# Side-chain changes in a nanobody designed against a DUF3081 protein

The target was a DUF3081 domain-containing protein from Colwelliaceae.

Target sequence: MQNSFDLKTCLMAYNKIIDYGEKDGEVYRLNGFSAWSDFDGYHCFIQYRTVLLTLMFHGKYALDYELKDDLTQFEKHLVKFVSH

Starting nanobody, numbered sequentially along the chain: QVQLQESGGGLVQAGGSLTLSCAVSGLTFSDYDMGWFRQAPGKEREFVAAIIVFLRGTYYTDSVKGRFTISRDNAKNTVFLQMNSLKPEDTAVYYCAALDMYRSFGSFDPGDYEYWGQGTQVTVSS

Computed backbone of the complex, before any changes:
Amino acid sequence: MQNSFDLKTCLMAYNKIIDYGEKDGEVYRLNGFSAWSDFDGYHCFIQYRTVLLTLMFHGKYALDYELKDDLTQFEKHLVKFVSH
Amino acid sequence: QVQLQESGGGLVQAGGSLTLSCAVSGLTFSDYDMGWFRQAPGKEREFVAAIIVFLRGTYYTDSVKGRFTISRDNAKNTVFLQMNSLKPEDTAVYYCAALDMYRSFGSFDPGDYEYWGQGTQVTVSS
């Protein structure tokens, strides 16, 4: 399946969660999104419900999801979240 | 036009210190990861240190950890490399480089960096 996620949108969302979210341990939470990082592994993470987005060095990312509908909803919420 | 200009290189005795500076113009400085790389004679350009904006952190190659410190001053559009406890093995041309943080998450690979300075020579004598 070809991913159509815009990396810039993902990175903007990550920053918004970190900048404005509530910190709970090592995790930042905002509007149903969670974000955290692995400094030693050079990854950033965004989670929404059961969908996990991993942002990696060299402009790469990975998606973990159970159902395609979950991924579709994740994308819709992510785009709306960055726009507001 | 984007320009990166390094300064602060020179000759120093082993155990000494130097501070490198890199003045950056022609870009929105806060949107860029900044890195220092070095190239010794007969060797490939290698990663030294970086500020990775999205990780809110600084990163170093193993051989300089505890001795070198990268920092930045956004008001002056300048990135610094404080080099302490210098060794002859640190002798190299040091390059400042910039990577658009929205183009790529981050990188230690010199091939991913978009803009480069001309380099400044650091020579550490024994």
């Amino acid at each position: 399946m070809q991913n159509s996620f815009d990396l810039k949108t993902c990175l903007m969302a990550y920053n918004k969660i970190i900048d404005y979210g509530e910190k709970d341990g090592e995790v930042y939470r905002l509007n149903g999104f969670s974000a955290w990082s692995d400094f030693d592994g050079y990854h950033c993470f965004i989670q929404y419900r059961t969908v996990l987005l991993t942002l990696m060095f060299h402009g790469k990312y990975a998606l973990d999801y159970e159902l395609k509908d979950d991924l579709t909803q994740f994308e819709k919420h992510l785009v709306k979240f960055v726009s507001h | 036009q984007v320009q990166l200009q390094e300064s602060g290189g020179g000759l120093v005795q082993a155990g000494g210190s130097l501070t490198l500076s890199c003045a950056v113009s022609g870009l929105t400085f806060s949107d860029y990861d900044m890195g220092w790389f070095r190239q010794a004679p007969g060797k490939e350009r290698e990663f030294v240190a970086a500020i990775i904006v999205f990780l809110r952190g600084t990163y170093y190659t193993d051989s300089v950890k505890g001795r070198f410190t990268i920092s930045r001053d956004n008001a002056k559009n300048t990135v610094f490399l404080q080099m302490n406890s210098l060794k002859p093995e640190d002798t190299a041309v040091y390059y400042c480089a910039a990577l658009d943080m929205y183009r790529s998450f981050g990188s230690f690979d010199p091939g991913d960096y978009e803009y480069w300075g001309q380099g400044t020579q650091v020579t550490v004598s024994s």

All structures and effects on binding described here are a computational model's estimates, presumably reasonable but not measured.

## Round 1: G106S

G106S, in the nanobody's CDR3 loop, gave a poorer predicted binder than the starting design, which remained the parent. Serine added a small polar side chain and restricted the backbone, but neither design could be placed reliably on the target, so no contact explained the difference.

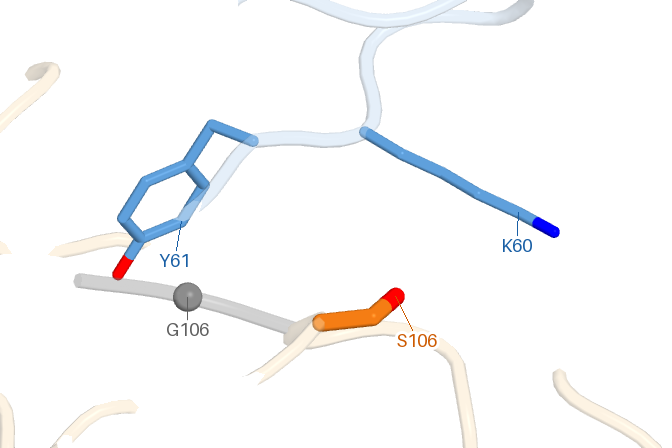
G106S is shown near target K60 and Y61, with the old binder laid onto the new pose, the old residue in gray, the new one in orange and the target's residues in blue. Only one of the repeated predictions is pictured each time, with dashes for its possible hydrogen bonds; only those that persist from model to model count as bonds in the text.

## Round 2: L55Y

In the binder's CDR2, L55Y underperformed the parent in silico and was dropped. It exchanged an aliphatic side chain for a larger phenolic ring. With the binding mode uncertain both before and after, the cause could not be traced.

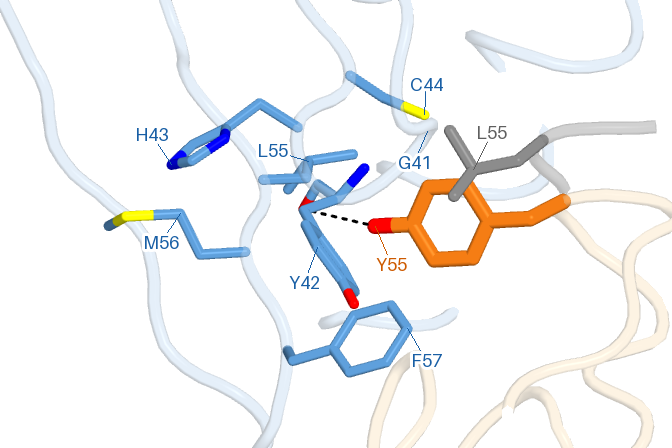
The binder's L55Y is shown among target G41 to C44 and L55 to F57.

## Round 3: S104L

The CDR3 change S104L produced a better predicted binder, which became the parent. The nanobody now took up a defined position, with L104 resting against target H58 and G59. Leucine probably supplied nonpolar surface and reach that the short, polar serine lacked.

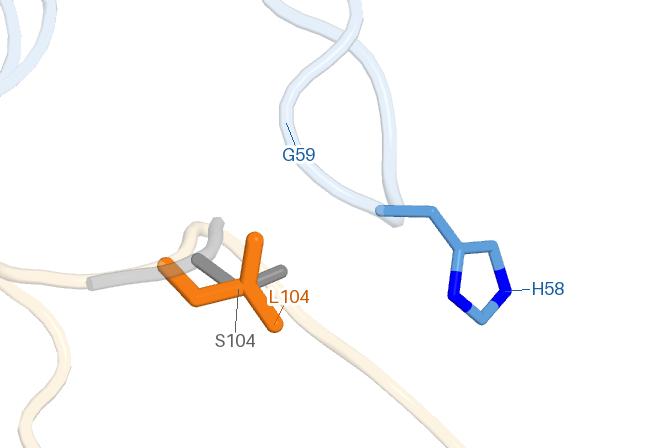
S104L is shown beside target H58 and G59.

## Round 4: F105L

F105L, at the next CDR3 position, outperformed the parent by a wide margin in silico and was carried forward. Phenylalanine had contacted target L11, Y42, H43, C44, L55, M56 and F57, with a main-chain hydrogen bond to H58. Leucine gave up that bond and the contacts with L11 and Y42, but kept the rest. Elsewhere, binder L55 reached target C44, while binder L104 lost target H58.

Touching more residues was therefore no guarantee of a better fit. The smaller leucine may have settled more comfortably into this largely hydrophobic patch than the rigid ring.

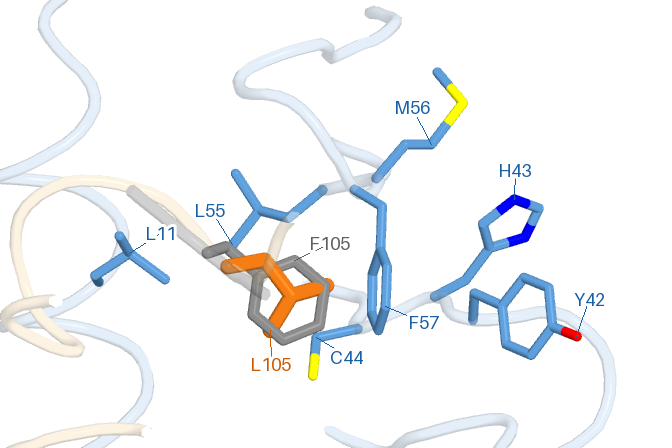
F105L is shown with target L11, Y42 to C44 and L55 to F57.

## Round 5: S107G

With S107G in CDR3, the design was a much poorer predicted binder, and the parent was retained. Serine had lain against target H58, whereas the glycine variant had no dependable placement. Removing the side chain may have both cost that contact and loosened the loop.

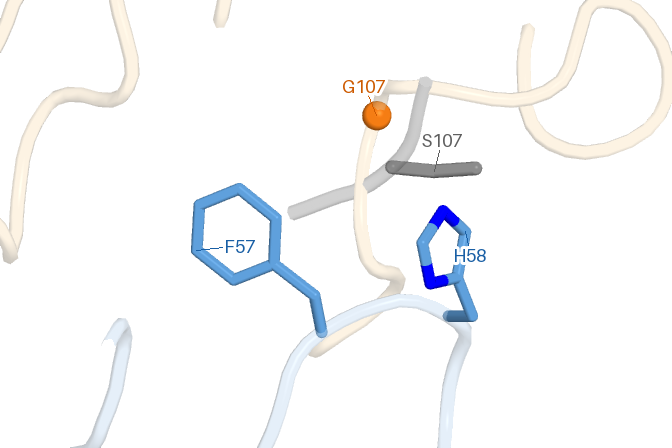
The S107G variant is laid onto the parent's pose near target F57 and H58.

## Round 6: L105K

L105K in CDR3 underperformed severely in silico and was discarded. Leucine had nestled among target H43, C44, L55, M56 and F57; with lysine, no convincing complex emerged. The likely cause was the cost of burying a positive charge in a patch with no acidic partner.

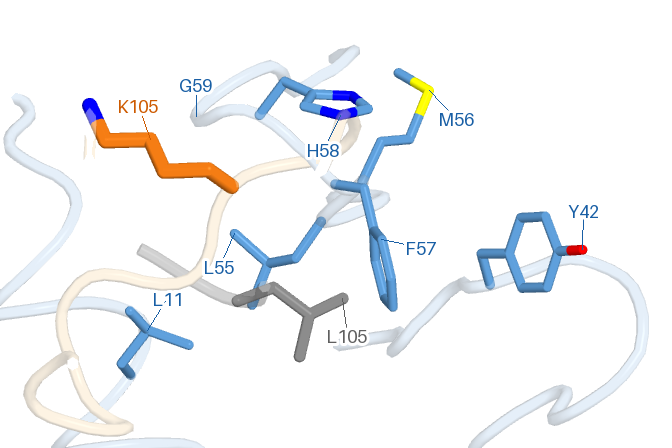
The L105K variant is superposed on the parent's pose near target L11, Y42 and L55 to G59.

## Round 7: G106F

A far poorer predicted binder resulted from G106F in CDR3, so glycine stayed. Its backbone had hydrogen-bonded to the backbone of target H58, and with phenylalanine the binding mode became uncertain. Such close approach of two main chains may have left no room for a side chain.

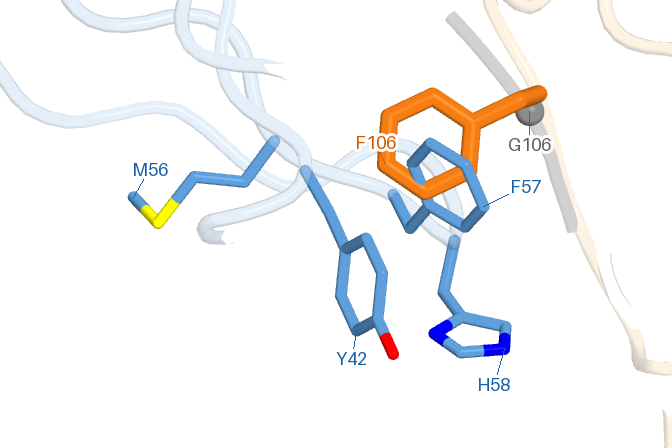
The G106F variant is overlaid on the parent's pose beside target Y42, M56, F57 and H58.

## Round 8: Y102H

Y102H, earlier in CDR3, strongly underperformed the parent in silico and was set aside. Tyrosine had covered L11, M12 and N15 on a target helix and hydrogen-bonded to N15. The histidine variant could not be positioned with confidence, perhaps because its smaller, more polar ring covered the leucine and methionine poorly.

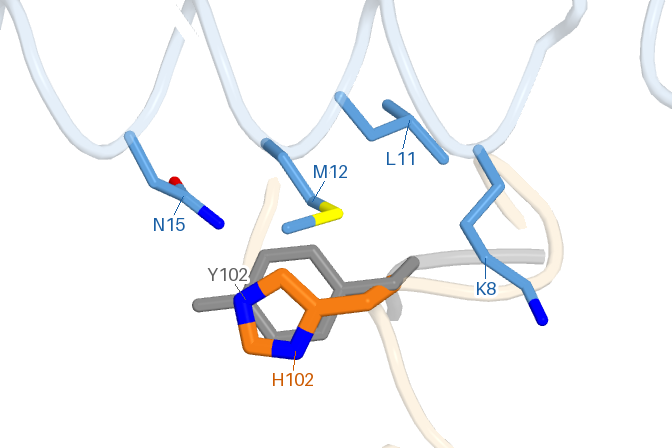
Y102H is shown against target K8, L11, M12 and N15.

## Round 9: G57P

The CDR2 change G57P made a much poorer predicted binder and was not kept. Glycine had only grazed target F39, yet proline left the complex ill defined. So slight a contact hardly explained the loss; proline's constrained backbone may instead have distorted the loop.

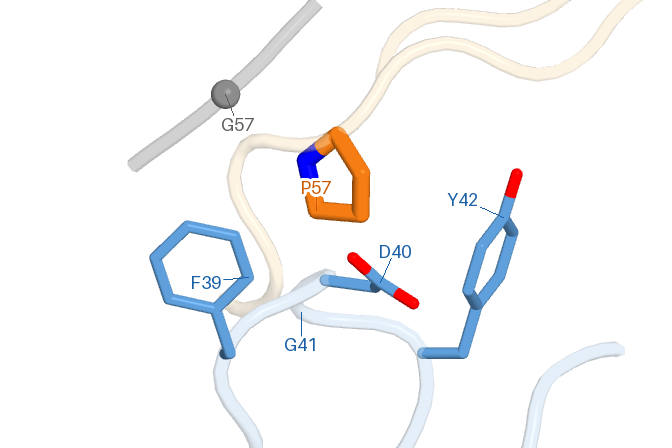
G57P is shown near target F39, D40, G41 and Y42.

## Round 10: G106Q

G106Q in CDR3 underperformed heavily in silico, leaving the parent unchanged. The arrangement that had paired glycine with the backbone of target H58 gave way to an uncertain one. Serine, phenylalanine and glutamine had now all fared worse here despite their different chemistry, suggesting a need for glycine's small size or backbone freedom.

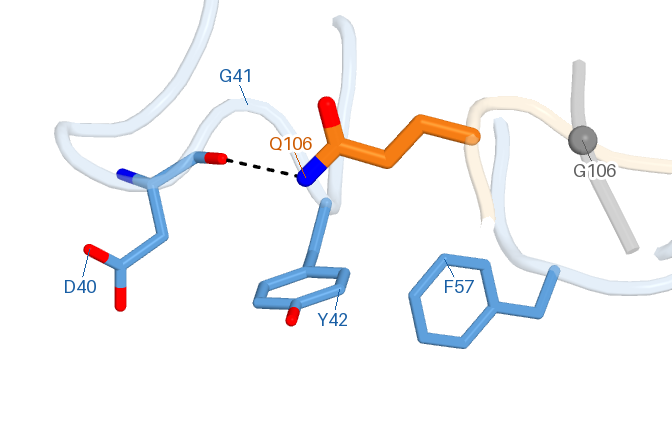
G106Q is shown with target D40, G41, Y42 and F57.

## Round 11: S107A

S107A in CDR3 yielded a far poorer predicted binder and was rejected. Serine had contacted target H58, but the alanine variant found no reliable position. Because alanine keeps the β-carbon, loop flexibility alone seemed an insufficient explanation. Both it and glycine lack serine's hydroxyl, which pointed to that group as the useful feature.

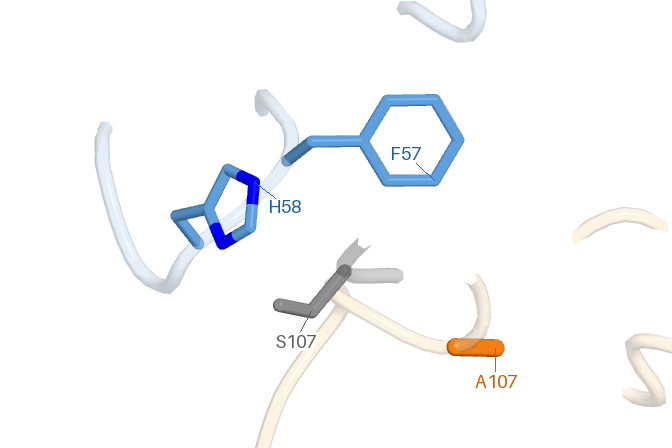
S107A is shown next to target F57 and H58.

## Round 12: F54I

In CDR2, F54I outperformed the parent in silico and joined S104L/F105L in the new parent. Phenylalanine had touched target L11, Y14 and N15, and isoleucine retained Y14 and N15. Binder R56 gained a hydrogen bond to target N15 and a salt bridge with D19, while binder L105 reached target L11.

In exchange, binder L55 lost target F39 and Y42, and binder Y59 lost its hydrogen bond to the F39 backbone. The smaller side chain plausibly let CDR2 shift toward the helix, where the new polar interactions outweighed these losses.

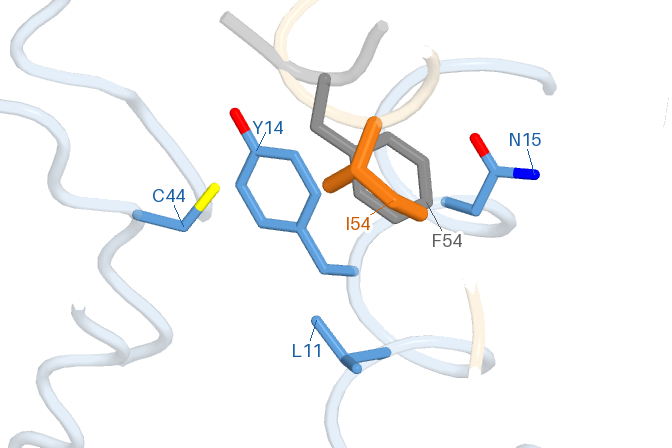
F54I is shown among target L11, Y14, N15 and C44.

## Round 13: Y102W

Y102W in CDR3 roughly matched the parent in silico, and tyrosine was retained. Both rings lay across target K8, L11 and M12, but tryptophan touched N15 without tyrosine's hydrogen bond. That bond thus appeared dispensable when a broad aromatic surface covered the helix.

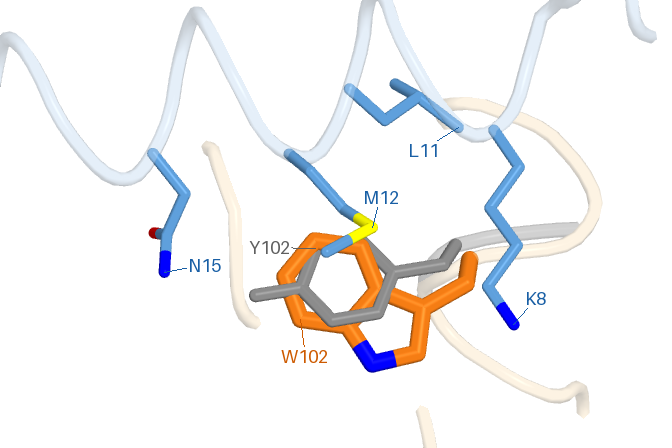
Y102W is shown alongside target K8, L11, M12 and N15.

## Round 14: Y102N

At the same position, Y102N gave a poorer predicted binder and was dropped. Asparagine reached only target K8, losing L11, M12 and the hydrogen bond to N15. This supported a role for broad coverage of the helix, although the contacts did not explain why asparagine cost less than histidine had in an earlier parent.

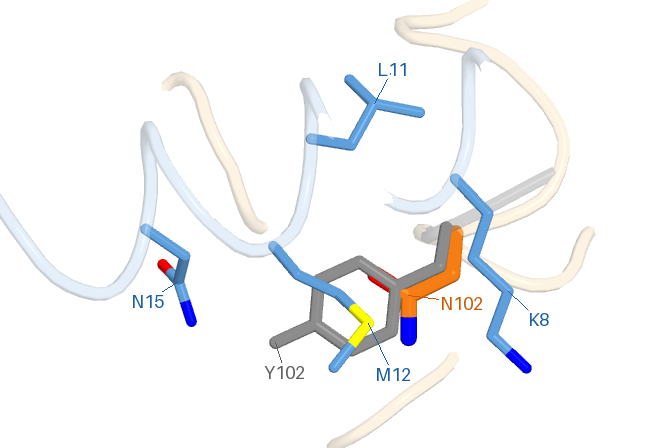
Y102N is shown with target K8, L11, M12 and N15.

## Round 15: L55Q

L55Q in the binder's CDR2 made a better predicted binder, and the parent became F54I/L55Q/S104L/F105L. Glutamine preserved leucine's contacts with target C44 and F57, added F39, and hydrogen-bonded to the backbone of H43. Binder Y59 also recovered its bond to the target F39 backbone.

Glutamine seemed to suit this mixed surface because its methylene groups could lie against nonpolar side chains while its amide engaged the main chain of a strand.

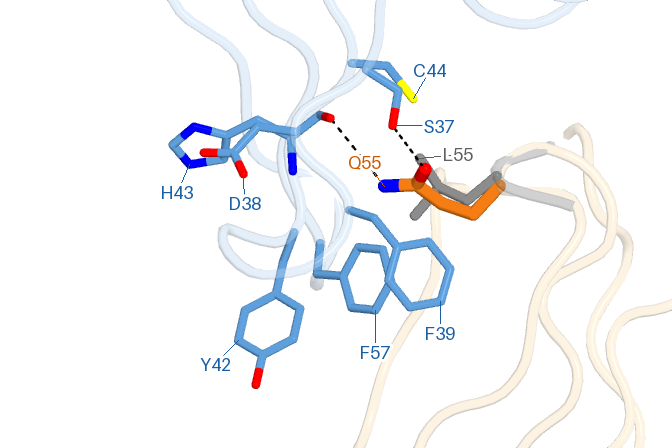
The binder's L55Q is shown near target F39, Y42, H43, C44 and F57.

## Round 16: G57F

G57F in CDR2 greatly underperformed in silico and was discarded. Where glycine had brushed target F39, phenylalanine pressed against D40 and G41. Binder Y59 gained hydrogen bonds to the backbones of those two residues, and binder M101 met target N15.

However, binder I52, I54 and Q55 lost their contacts with target F57, L11 and F39, respectively. The ring may have levered CDR2 off its hydrophobic footing. As with proline, replacing glycine seemed to disturb the fit of the wider loop.

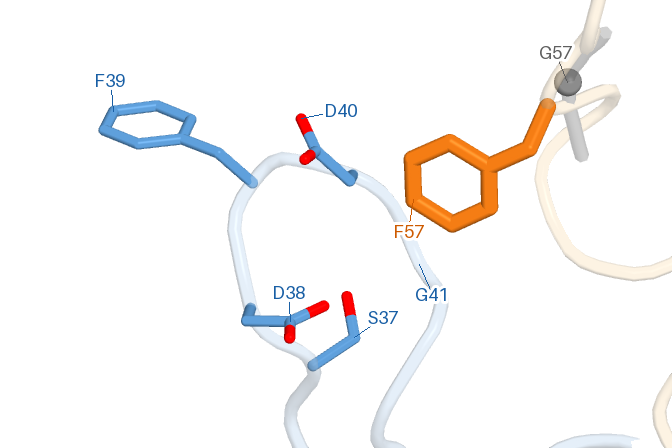
G57F is shown beside target S37 to G41.

## Round 17: Q55H

The nanobody carrying Q55H in CDR2 was a poorer predicted binder, so glutamine remained. Histidine touched target G41 and bonded to its backbone, abandoning F39, C44, F57 and the bond to H43. Binder I54 also lost target L11, and binder R56 lost target I18 and its bond to N15. Together with the earlier tyrosine result, this suggested that rings fitted here less well than flexible chains.

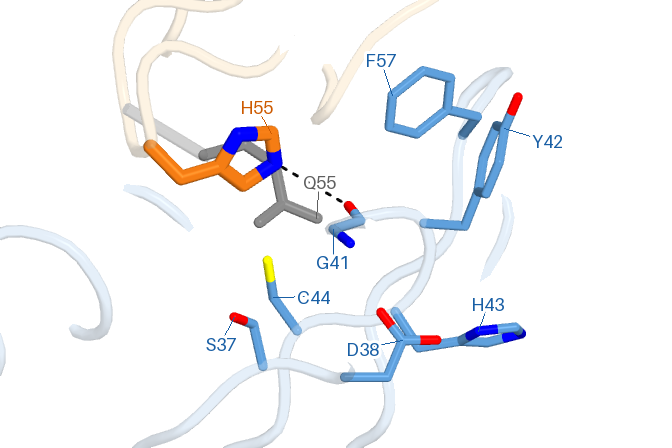
Q55H is shown among target S37, D38, G41 to C44 and F57.

## Round 18: Y102V

Y102V in CDR3 underperformed the parent by a large margin in silico and was not adopted. Tyrosine had spanned target K8, L11 and M12 and bonded to N15, whereas valine left the nanobody without a clear binding mode. Hydrophobicity alone appeared insufficient, probably because a short, branched side chain could not cover the helix.

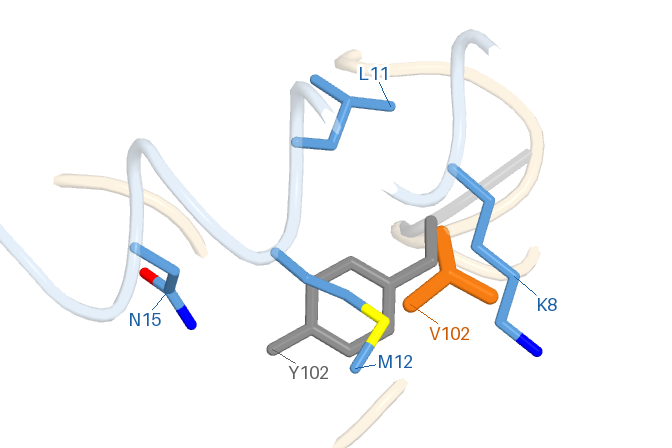
The Y102V variant is laid onto the parent's pose by target K8, L11, M12 and N15.

## Round 19: L104I

L104I in CDR3 gave a poorer predicted binder, and leucine was kept. Isoleucine maintained the contact with target G59 and added L7 and H58. In CDR2, however, binder Q55 and Y59 both lost their hold on target F39 and bonded to the G41 backbone instead. Branching at the β-carbon may have shifted the whole nanobody, making a local gain costly elsewhere.

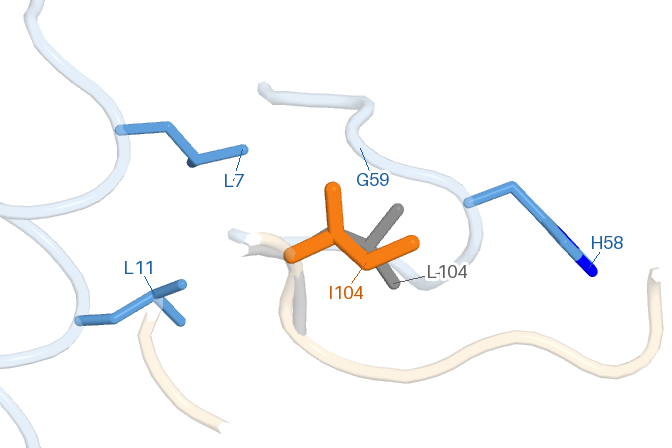
L104I is shown with target L7, L11, H58 and G59.

## The resulting design and the target's preferences

The best design, F54I/L55Q/S104L/F105L, was a far better predicted binder than the starting nanobody, and its interface was modelled with confidence.

Final sequence: QVQLQESGGGLVQAGGSLTLSCAVSGLTFSDYDMGWFRQAPGKEREFVAAIIVIQRGTYYTDSVKGRFTISRDNAKNTVFLQMNSLKPEDTAVYYCAALDMYRLLGSFDPGDYEYWGQGTQVTVSS

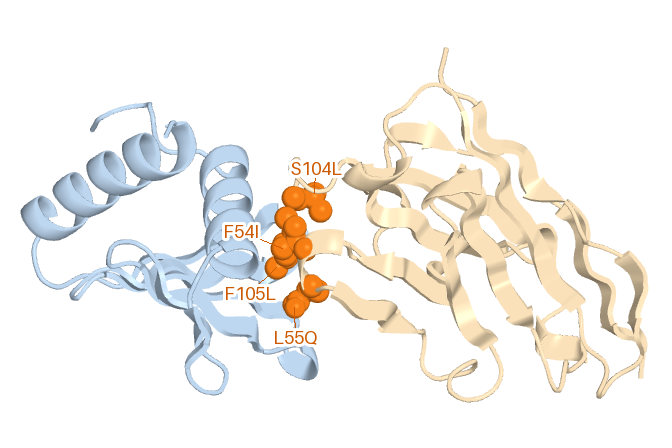
The whole final complex is shown with the target in pale blue, the binder in pale orange and the side chains of F54I/L55Q/S104L/F105L as orange spheres.

In CDR3, the predictions favored leucine at binder position 105, seated among target L11, H43, C44, L55, M56 and F57, and another at 104 against target G59. They favored glycine at 106 and serine at 107, both hydrogen-bonded to target H58 in the final model. Position 102 called for a large aromatic side chain, tyrosine or tryptophan, over target K8, L11 and M12.

In CDR2, they favored isoleucine at 54 against target L11 and Y14, glutamine at 55 to combine packing with a bond to the target H43 backbone, and glycine at 57. Binder R56 paired with target N15 and D19, while binder I52, Y59 and CDR3's F108 gathered around target F57, although these four binder positions were never varied.

The predictions disfavored replacing either glycine, removing the hydroxyl at 107, burying lysine at 105, shrinking the side chain at 102, β-branching at 104, and the rings tried at 54, 55 and 105. Added contacts were best avoided when they came with CDR2 sliding from target F39 toward G41.